Substitutions in a minibinder against a Bacillaceae group-specific protein

The target, a group-specific protein from Bacillaceae or possibly one domain of it: MNFYIASGLDNKEIVRRVRDRLIAAGHVHTYDWTKNSRAMAVADLRAIGITERDAVKASDVILVLLPGGKGTHIELGIGIGLEKKIHLYSDKEIAVNTATTFYYLDQIDYYYGELESFITYIIDLYA

The starting binder, a helical protein of 63 residues: QVEALARAAEEVGMTREMRRLLRAIRRRLAKGSSPEGEEVLRALYRRLRRLIRQAQRRQRQQQ

Modelled complex:
């Protein structure tokens, strides 16, 4: 399956771990934003935005690894609107007063716990 | 346990996602027990039960 990983910029290490495990399992990473250079020009930002939007559209599955920023949640919204398969991950259960209502849609498969267990769960689910 | 959920899934209309979950549960059960495997297995069961409940709600609303 084709997958996209949405997460915060401070989460590059866990994004790369999930990326590597899913590629090793035979899945296709649609775009690896963790390899992006820091963009300073508007034209560069536009090009990245187009690439990320198109990668989300091309994916079968979107993995949202919390915590995430503005871009992460925009990508979640694109995936919701396109009716993608969405797995939301956090290391601990999300406190209701910090959550968005969109986390609780039937479309969202929410998992909390150990990252390695989440990766194994995804591999088992899409094997 | 898994056979009861499989019957419930058939009753509400087996979806592709429900079949994926049943296959994953059966494969995990065949591997034996470990702490990580039990956590994953609980997550697979939880997801399958949720999908079945969603389908049951839709059927009741159509009556």
């Amino acid at each position: 399956m084709n997958f996209y990983i949405a997460s915060g910029l401070d989460n590059k290490e866990i994004v790369r771990r999930v990326r590597d495990r899913l590629i090793a399992a035979g899945h296709v990473h649609t775009y690896d934003w963790t390899k992006n250079s820091r963009a300073m020009a508007v034209a560069d930002l536009r090009a990245i935005g187009i690439t990320e939007r198109d990668a989300v559209k091309a994916s079968d599955v979107i993995l949202v690894l919390l915590p995430g920023g503005k871009g992460t949640h925009i990508e979640l919204g694109i995936g919701i609107g396109l009716e993608k398969k969405i797995h939301l991950y956090s290391d601990k259960e999300i406190a209701v007063n910090t959550a968005t209502t969109f986390y609780y849609l039937d479309q969202i498969d929410y998992y909390y716990g150990e990252l390695e267990s989440f990766i194994t769960y995804i591999i088992d689910l899409y094997a | 346990q898994v056979e009861a959920l499989a019957r419930a899934a058939e009753e509400v209309g087996m979806t592709r996602e429900m079949r994926r979950l049943l296959r994953a549960i059966r494969r995990r059960l065949a591997k034996g027990s470990s702490p990580e495997g039990e956590e994953v297995l609980r997550a697979l069961y939880r997801r399958l039960r949720r999908l079945i409940r969603q389908a049951q709600r839709r059927q009741r609303q159509q009556q």

Binder helices 2 and 3 lie against a target helix carrying S117, T120, Y121, D124 and L125. Helix 3 also reaches the target's strand residues D109 and Y111 and the loop around D106. All structures and effects on binding here are computed, not measured.

What would you expect A43→Q to do to the strength of binding?

Prediction: Probably strengthen it greatly. On helix 3, glutamine keeps alanine's contacts with target Y111 and Y121 and adds a hydrogen bond to the backbone of target Y112, a likely source of the gain. Binder R47 gains backbone bonds to target D106 and I108, and binder R20 meets target Y126, while binder E39 leaves target S117. The substitution is kept.

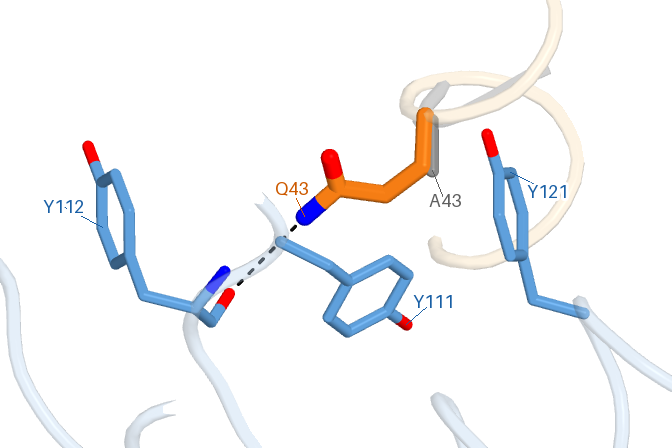
A43→Q with target Y111, Y112 and Y121, showing the old side chain in gray, the new in orange and target residues in blue. Only one of the repeated predictions is pictured each time, with dashes for its possible hydrogen bonds; the text follows the consensus of the predictions, so the two can differ.

Is V40→A a favourable change for binding the target?

Prediction: Neutral. Valine on helix 3 rests against target S117, T120 and Y121. Alanine still reaches T120 and Y121, which appears to be enough. The best design so far keeps valine.

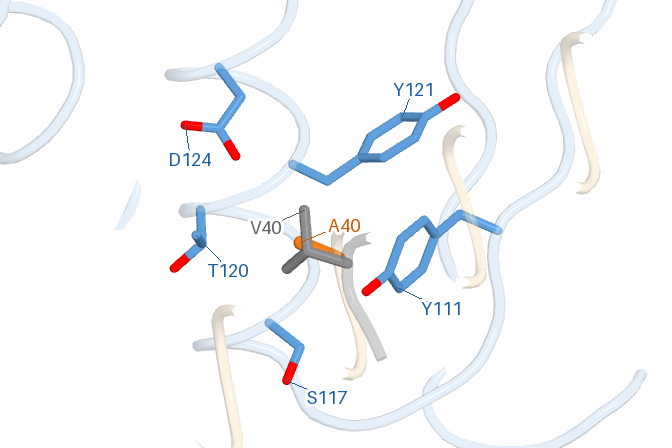
V40→A with target S117, T120 and Y121.

If R27→W went into the binder, would the complex be more or less stable?

Prediction: Much less stable. Arginine on helix 2 hydrogen-bonds to the backbone of target D124. The tryptophan design cannot be placed reliably on the target, so its contacts are unknown, though a bulky ring may fit poorly here. Arginine stays.

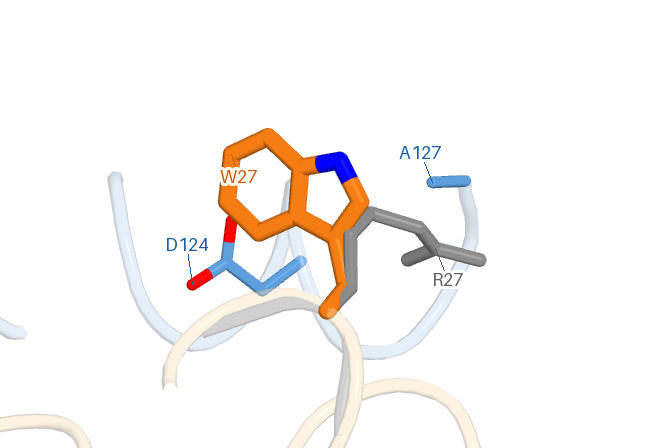
R27→W overlaid on the earlier design's pose, with target D124 and A127.

If the Q54→H design were made, would it lose grip on the target?

Prediction: No, its modelled grip stays about the same. From helix 3, both side chains touch target D106 and hydrogen-bond to it, so histidine seems to do glutamine's job. It is not adopted.

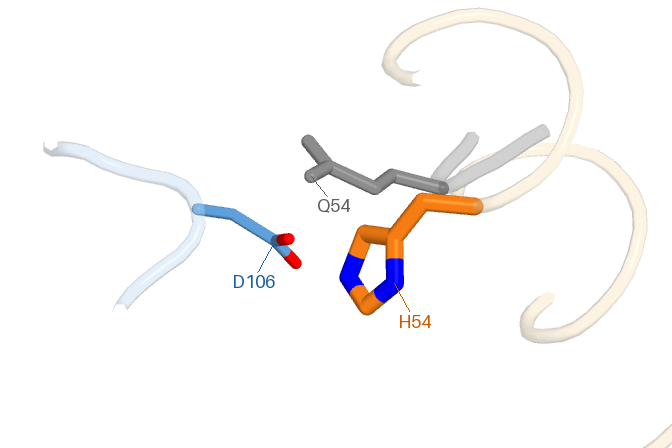
Q54→H with target D106.

What, if anything, would V40→E do to the strength of binding?

Prediction: Probably weaken it greatly, and it is discarded. No dependable model of the complex emerges. Since alanine is tolerated here, the likely problem is forcing a longer, charged side chain into valine's place against target T120 and Y121, near the acidic D124.

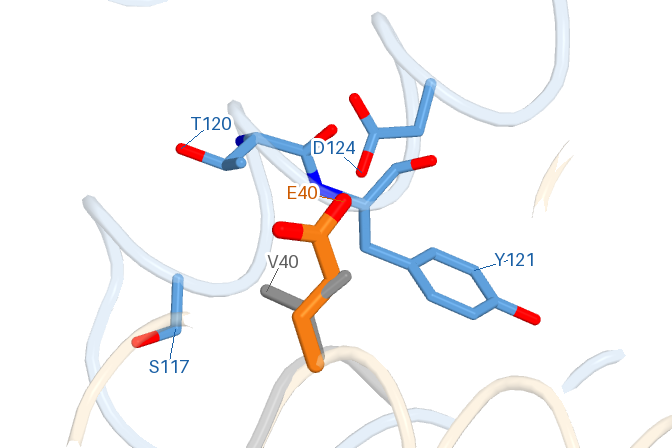
V40→E overlaid on the earlier design's pose, with target S117, T120, Y121 and D124.

Could you say whether R47→N favours binding?

Prediction: Neither favourable nor harmful. Arginine on helix 3 lies against target D109 and bonds to the backbone of D106 and I108. Asparagine hydrogen-bonds to target D109 and Y121 instead. Binder R46 gains a salt bridge to target D109 and a backbone bond to Y110, and binder E17 pairs with target K85. One polar network apparently replaces another, and arginine is retained.

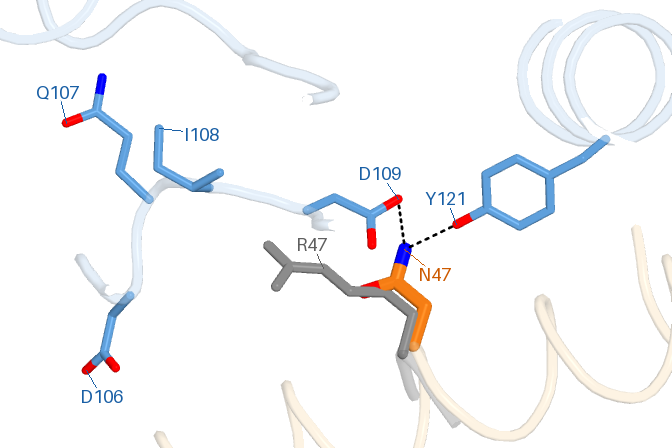
R47→N with target D106, I108, D109 and Y121.

With E11→R in the binder, would the complex be more or less stable?

Prediction: About equally stable. Position 11 is on helix 1, where neither side chain makes lasting contact with the target. Binder R47 loses its backbone bond to target D106 at no evident cost. Glutamate stays.

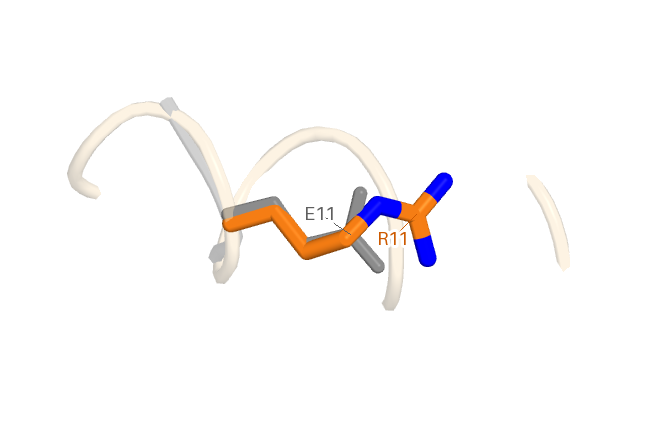
E11→R, with no target residue near enough to draw.

Would the A24→P design lose grip on the target?

Prediction: Yes, its grip is expected to loosen sharply. Both residues touch target D124. Binder R27 gains a salt bridge to that aspartate and binder E36 leaves target S117, which hardly explains the drop. Proline lacks a backbone amide hydrogen and may disrupt helix 2. It is discarded.

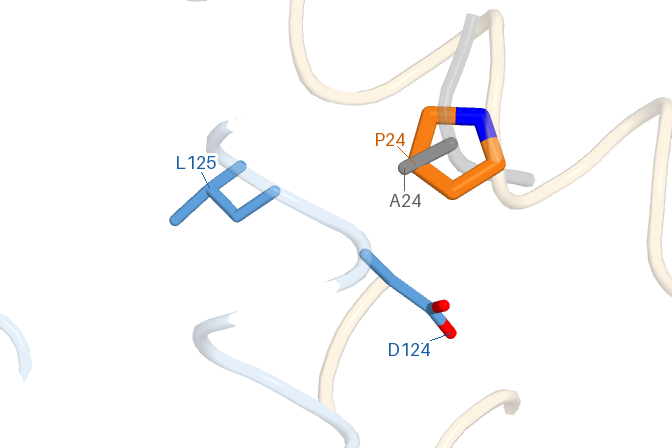
A24→P with target D124 and L125.

How would you expect R16→E to affect the strength of binding?

Prediction: Probably strengthen it. Arginine on helix 2 has no persistent target contact, and glutamate only grazes target K85. A negative charge near that lysine plausibly suits it better than a positive one, though the contact is thin evidence. The substitution joins A43→Q in the best design so far.

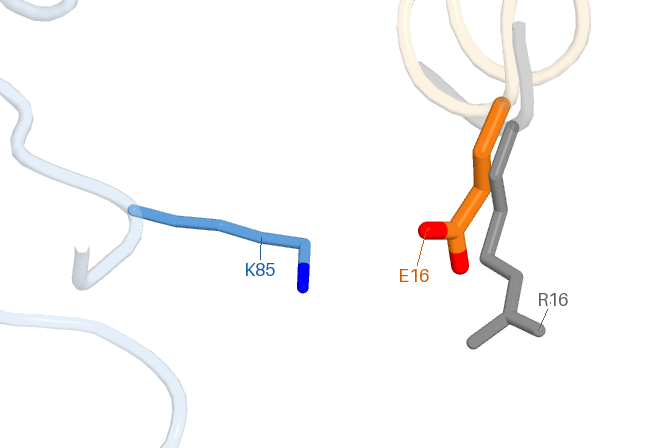
R16→E with target K85.

On this new background, is E11→R a favourable change?

Prediction: Neutral again. Neither residue engages the target steadily from helix 1, which probably explains why reversing this charge matters so little. It is not carried forward.

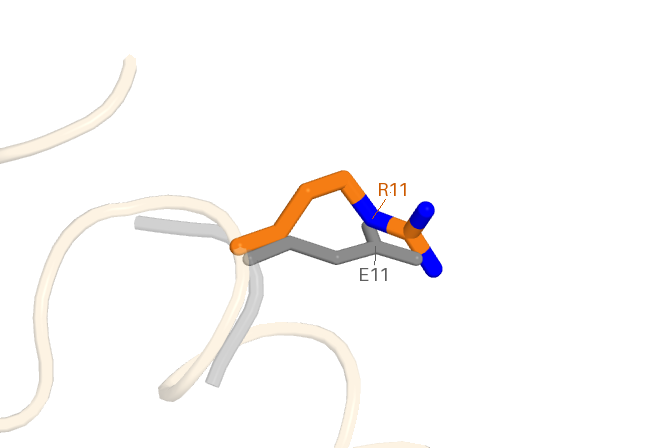
E11→R, with no target residue within drawing range.

If L21→A went into the binder, would the complex be more or less stable?

Prediction: More stable. Leucine on helix 2 presses against target L125, whereas alanine scarcely reaches it. Binder A24 and L44 now close on L125, suggesting that the smaller side chain lets its neighbours settle in. Binder R46 also meets target Y110, while binder E36 leaves target S117 and binder R47 loses its backbone bonds to target D106 and I108. The substitution is kept.

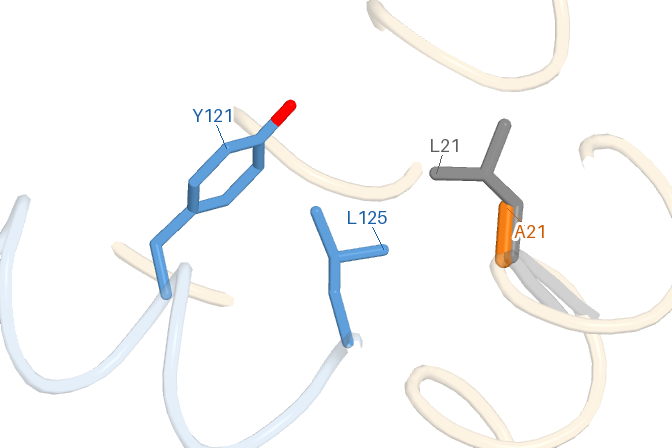
L21→A with target Y121 and L125.

If the R47→V design were made, would it lose grip on the target?

Prediction: Yes, its modelled grip loosens greatly. Valine keeps arginine's contact with target Y121 but loses the packing and salt bridge with D109. Binder Q43 also loses its bond to target Y112, and packing is lost at target L125 and Y110. New links from binder R46 and R50 to target D109 and D106, respectively, do not compensate. Asparagine's tolerance in an earlier design suggests that polarity matters more here than charge. Arginine stays.

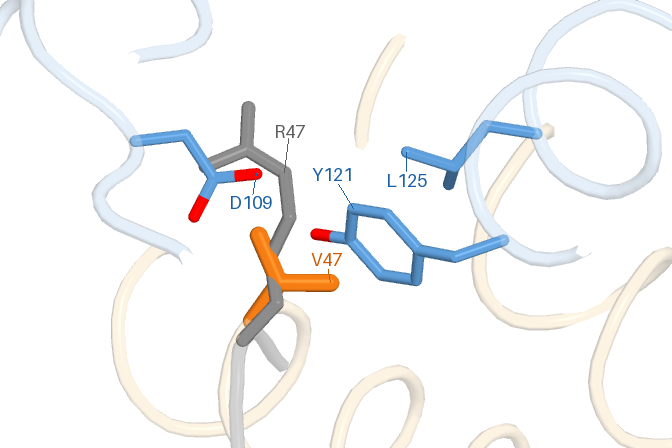
R47→V with target D109, Y121 and L125.

What would R27→K do to the strength of binding, if anything?

Prediction: Probably nothing. Lysine gives up the backbone bond to target D124 and just brushes A127, while binder R20 and A24 lose contact with target L125. That hydrogen bond therefore looks dispensable, at least when a flexible, positive side chain remains. Lysine is not adopted.

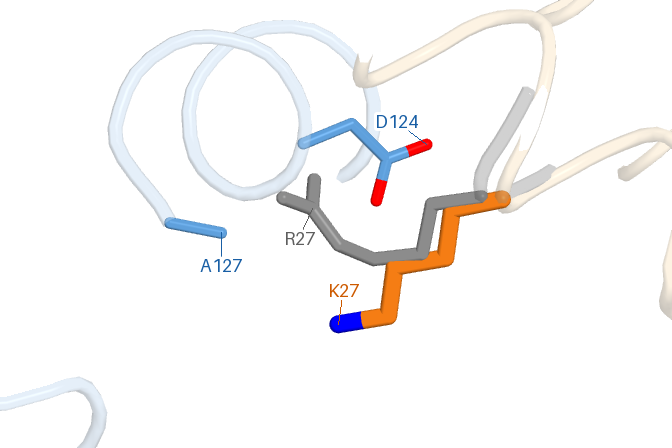
R27→K with target D124 and A127.

Would you call E36→K favourable for binding?

Prediction: Neutral. Glutamate on helix 3 hydrogen-bonds to target T120 but sits near the similarly charged target E116. Lysine loses the bond and rests against E116, so relief from repulsion may offset the loss. Glutamate remains.

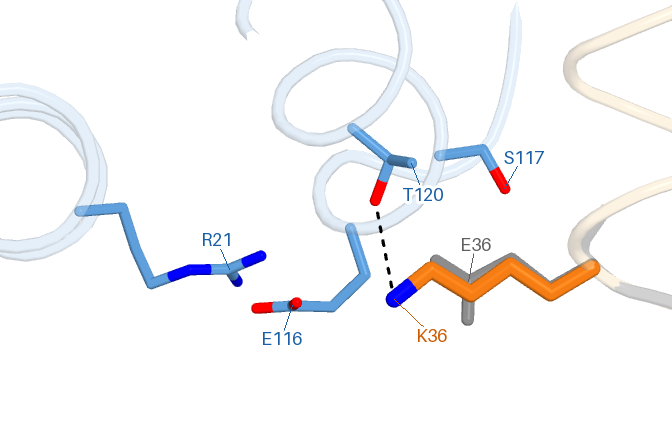
E36→K with target R21, E116, S117 and T120.

Would R27→Y make the complex more or less stable?

Prediction: Far less stable, and it is discarded. Arginine bonds to the backbone of target D124, but the tyrosine design gives no trustworthy arrangement to compare. Lysine loses that bond harmlessly while both aromatic residues fare badly, which points to ring bulk or the missing positive charge.

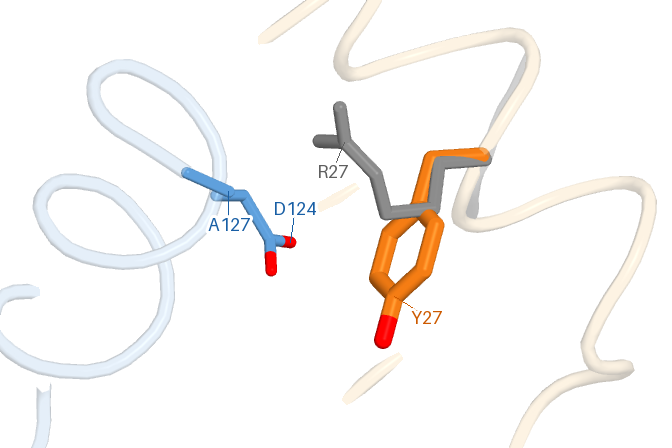
R27→Y overlaid on the earlier design's pose, with target D124 and A127.

Would a design carrying R50→N lose grip on the target?

Prediction: No, its expected grip is much the same. Arginine on helix 3 bonds to the backbone of target I108 and leans on Y110, while asparagine holds no regular contact. Binder R46 stops packing against target Y110, and binder E36 loses both its bond to target T120 and its closeness to E116. The contacts do not explain why this costs so little. Arginine stays.

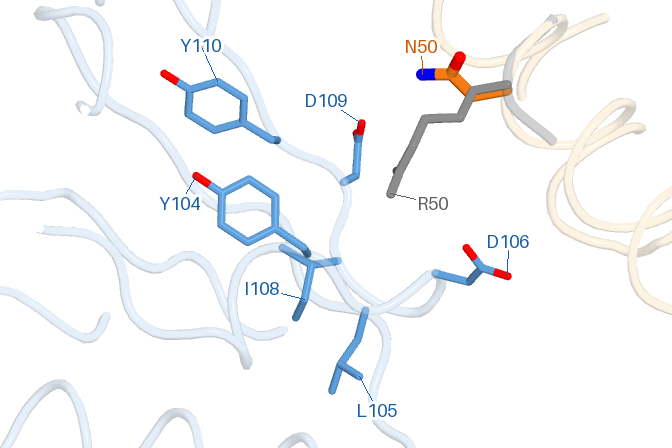
R50→N with target I108, D109 and Y110.

The best design overall, predicted to bind far better than the start, carries R16→E + L21→A + A43→Q: QVEALARAAEEVGMTEEMRRALRAIRRRLAKGSSPEGEEVLRQLYRRLRRLIRQAQRRQRQQQ

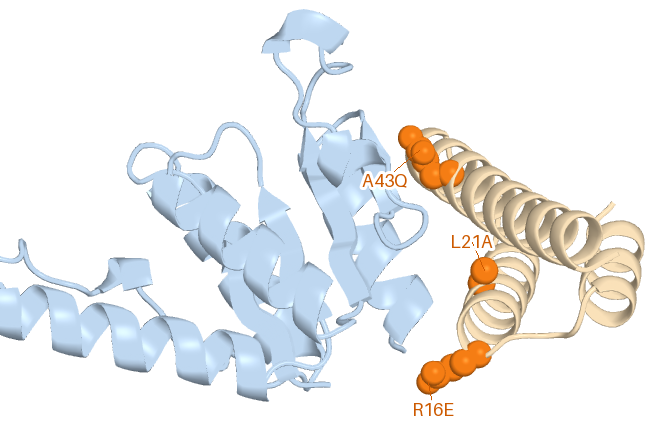
The final complex, with the target pale blue, the binder pale orange and the side chains of R16→E + L21→A + A43→Q as orange spheres.

Against this target, the predictions favour compact nonpolar packing around target Y121 and L125, bordered by polar contacts. In the binder, A24, V40 and L44 supply that packing, with alanine preferred to leucine at 21 and tolerated at 40. Binder position 43 benefits from a glutamine that reaches the target strand's backbone, and 47 appears to need a polar partner for target D109. A flexible, positive side chain suits 27, and glutamate is preferred to arginine at 16, near target K85. Binder R28 and R57 form salt bridges with target D124 and D106, though their importance is untested, while binder positions 11, 36, 50 and 54 tolerate the substitutions tried. The predictions favour keeping aromatic rings out of binder position 27, proline out of 24, glutamate out of 40 and valine out of 47.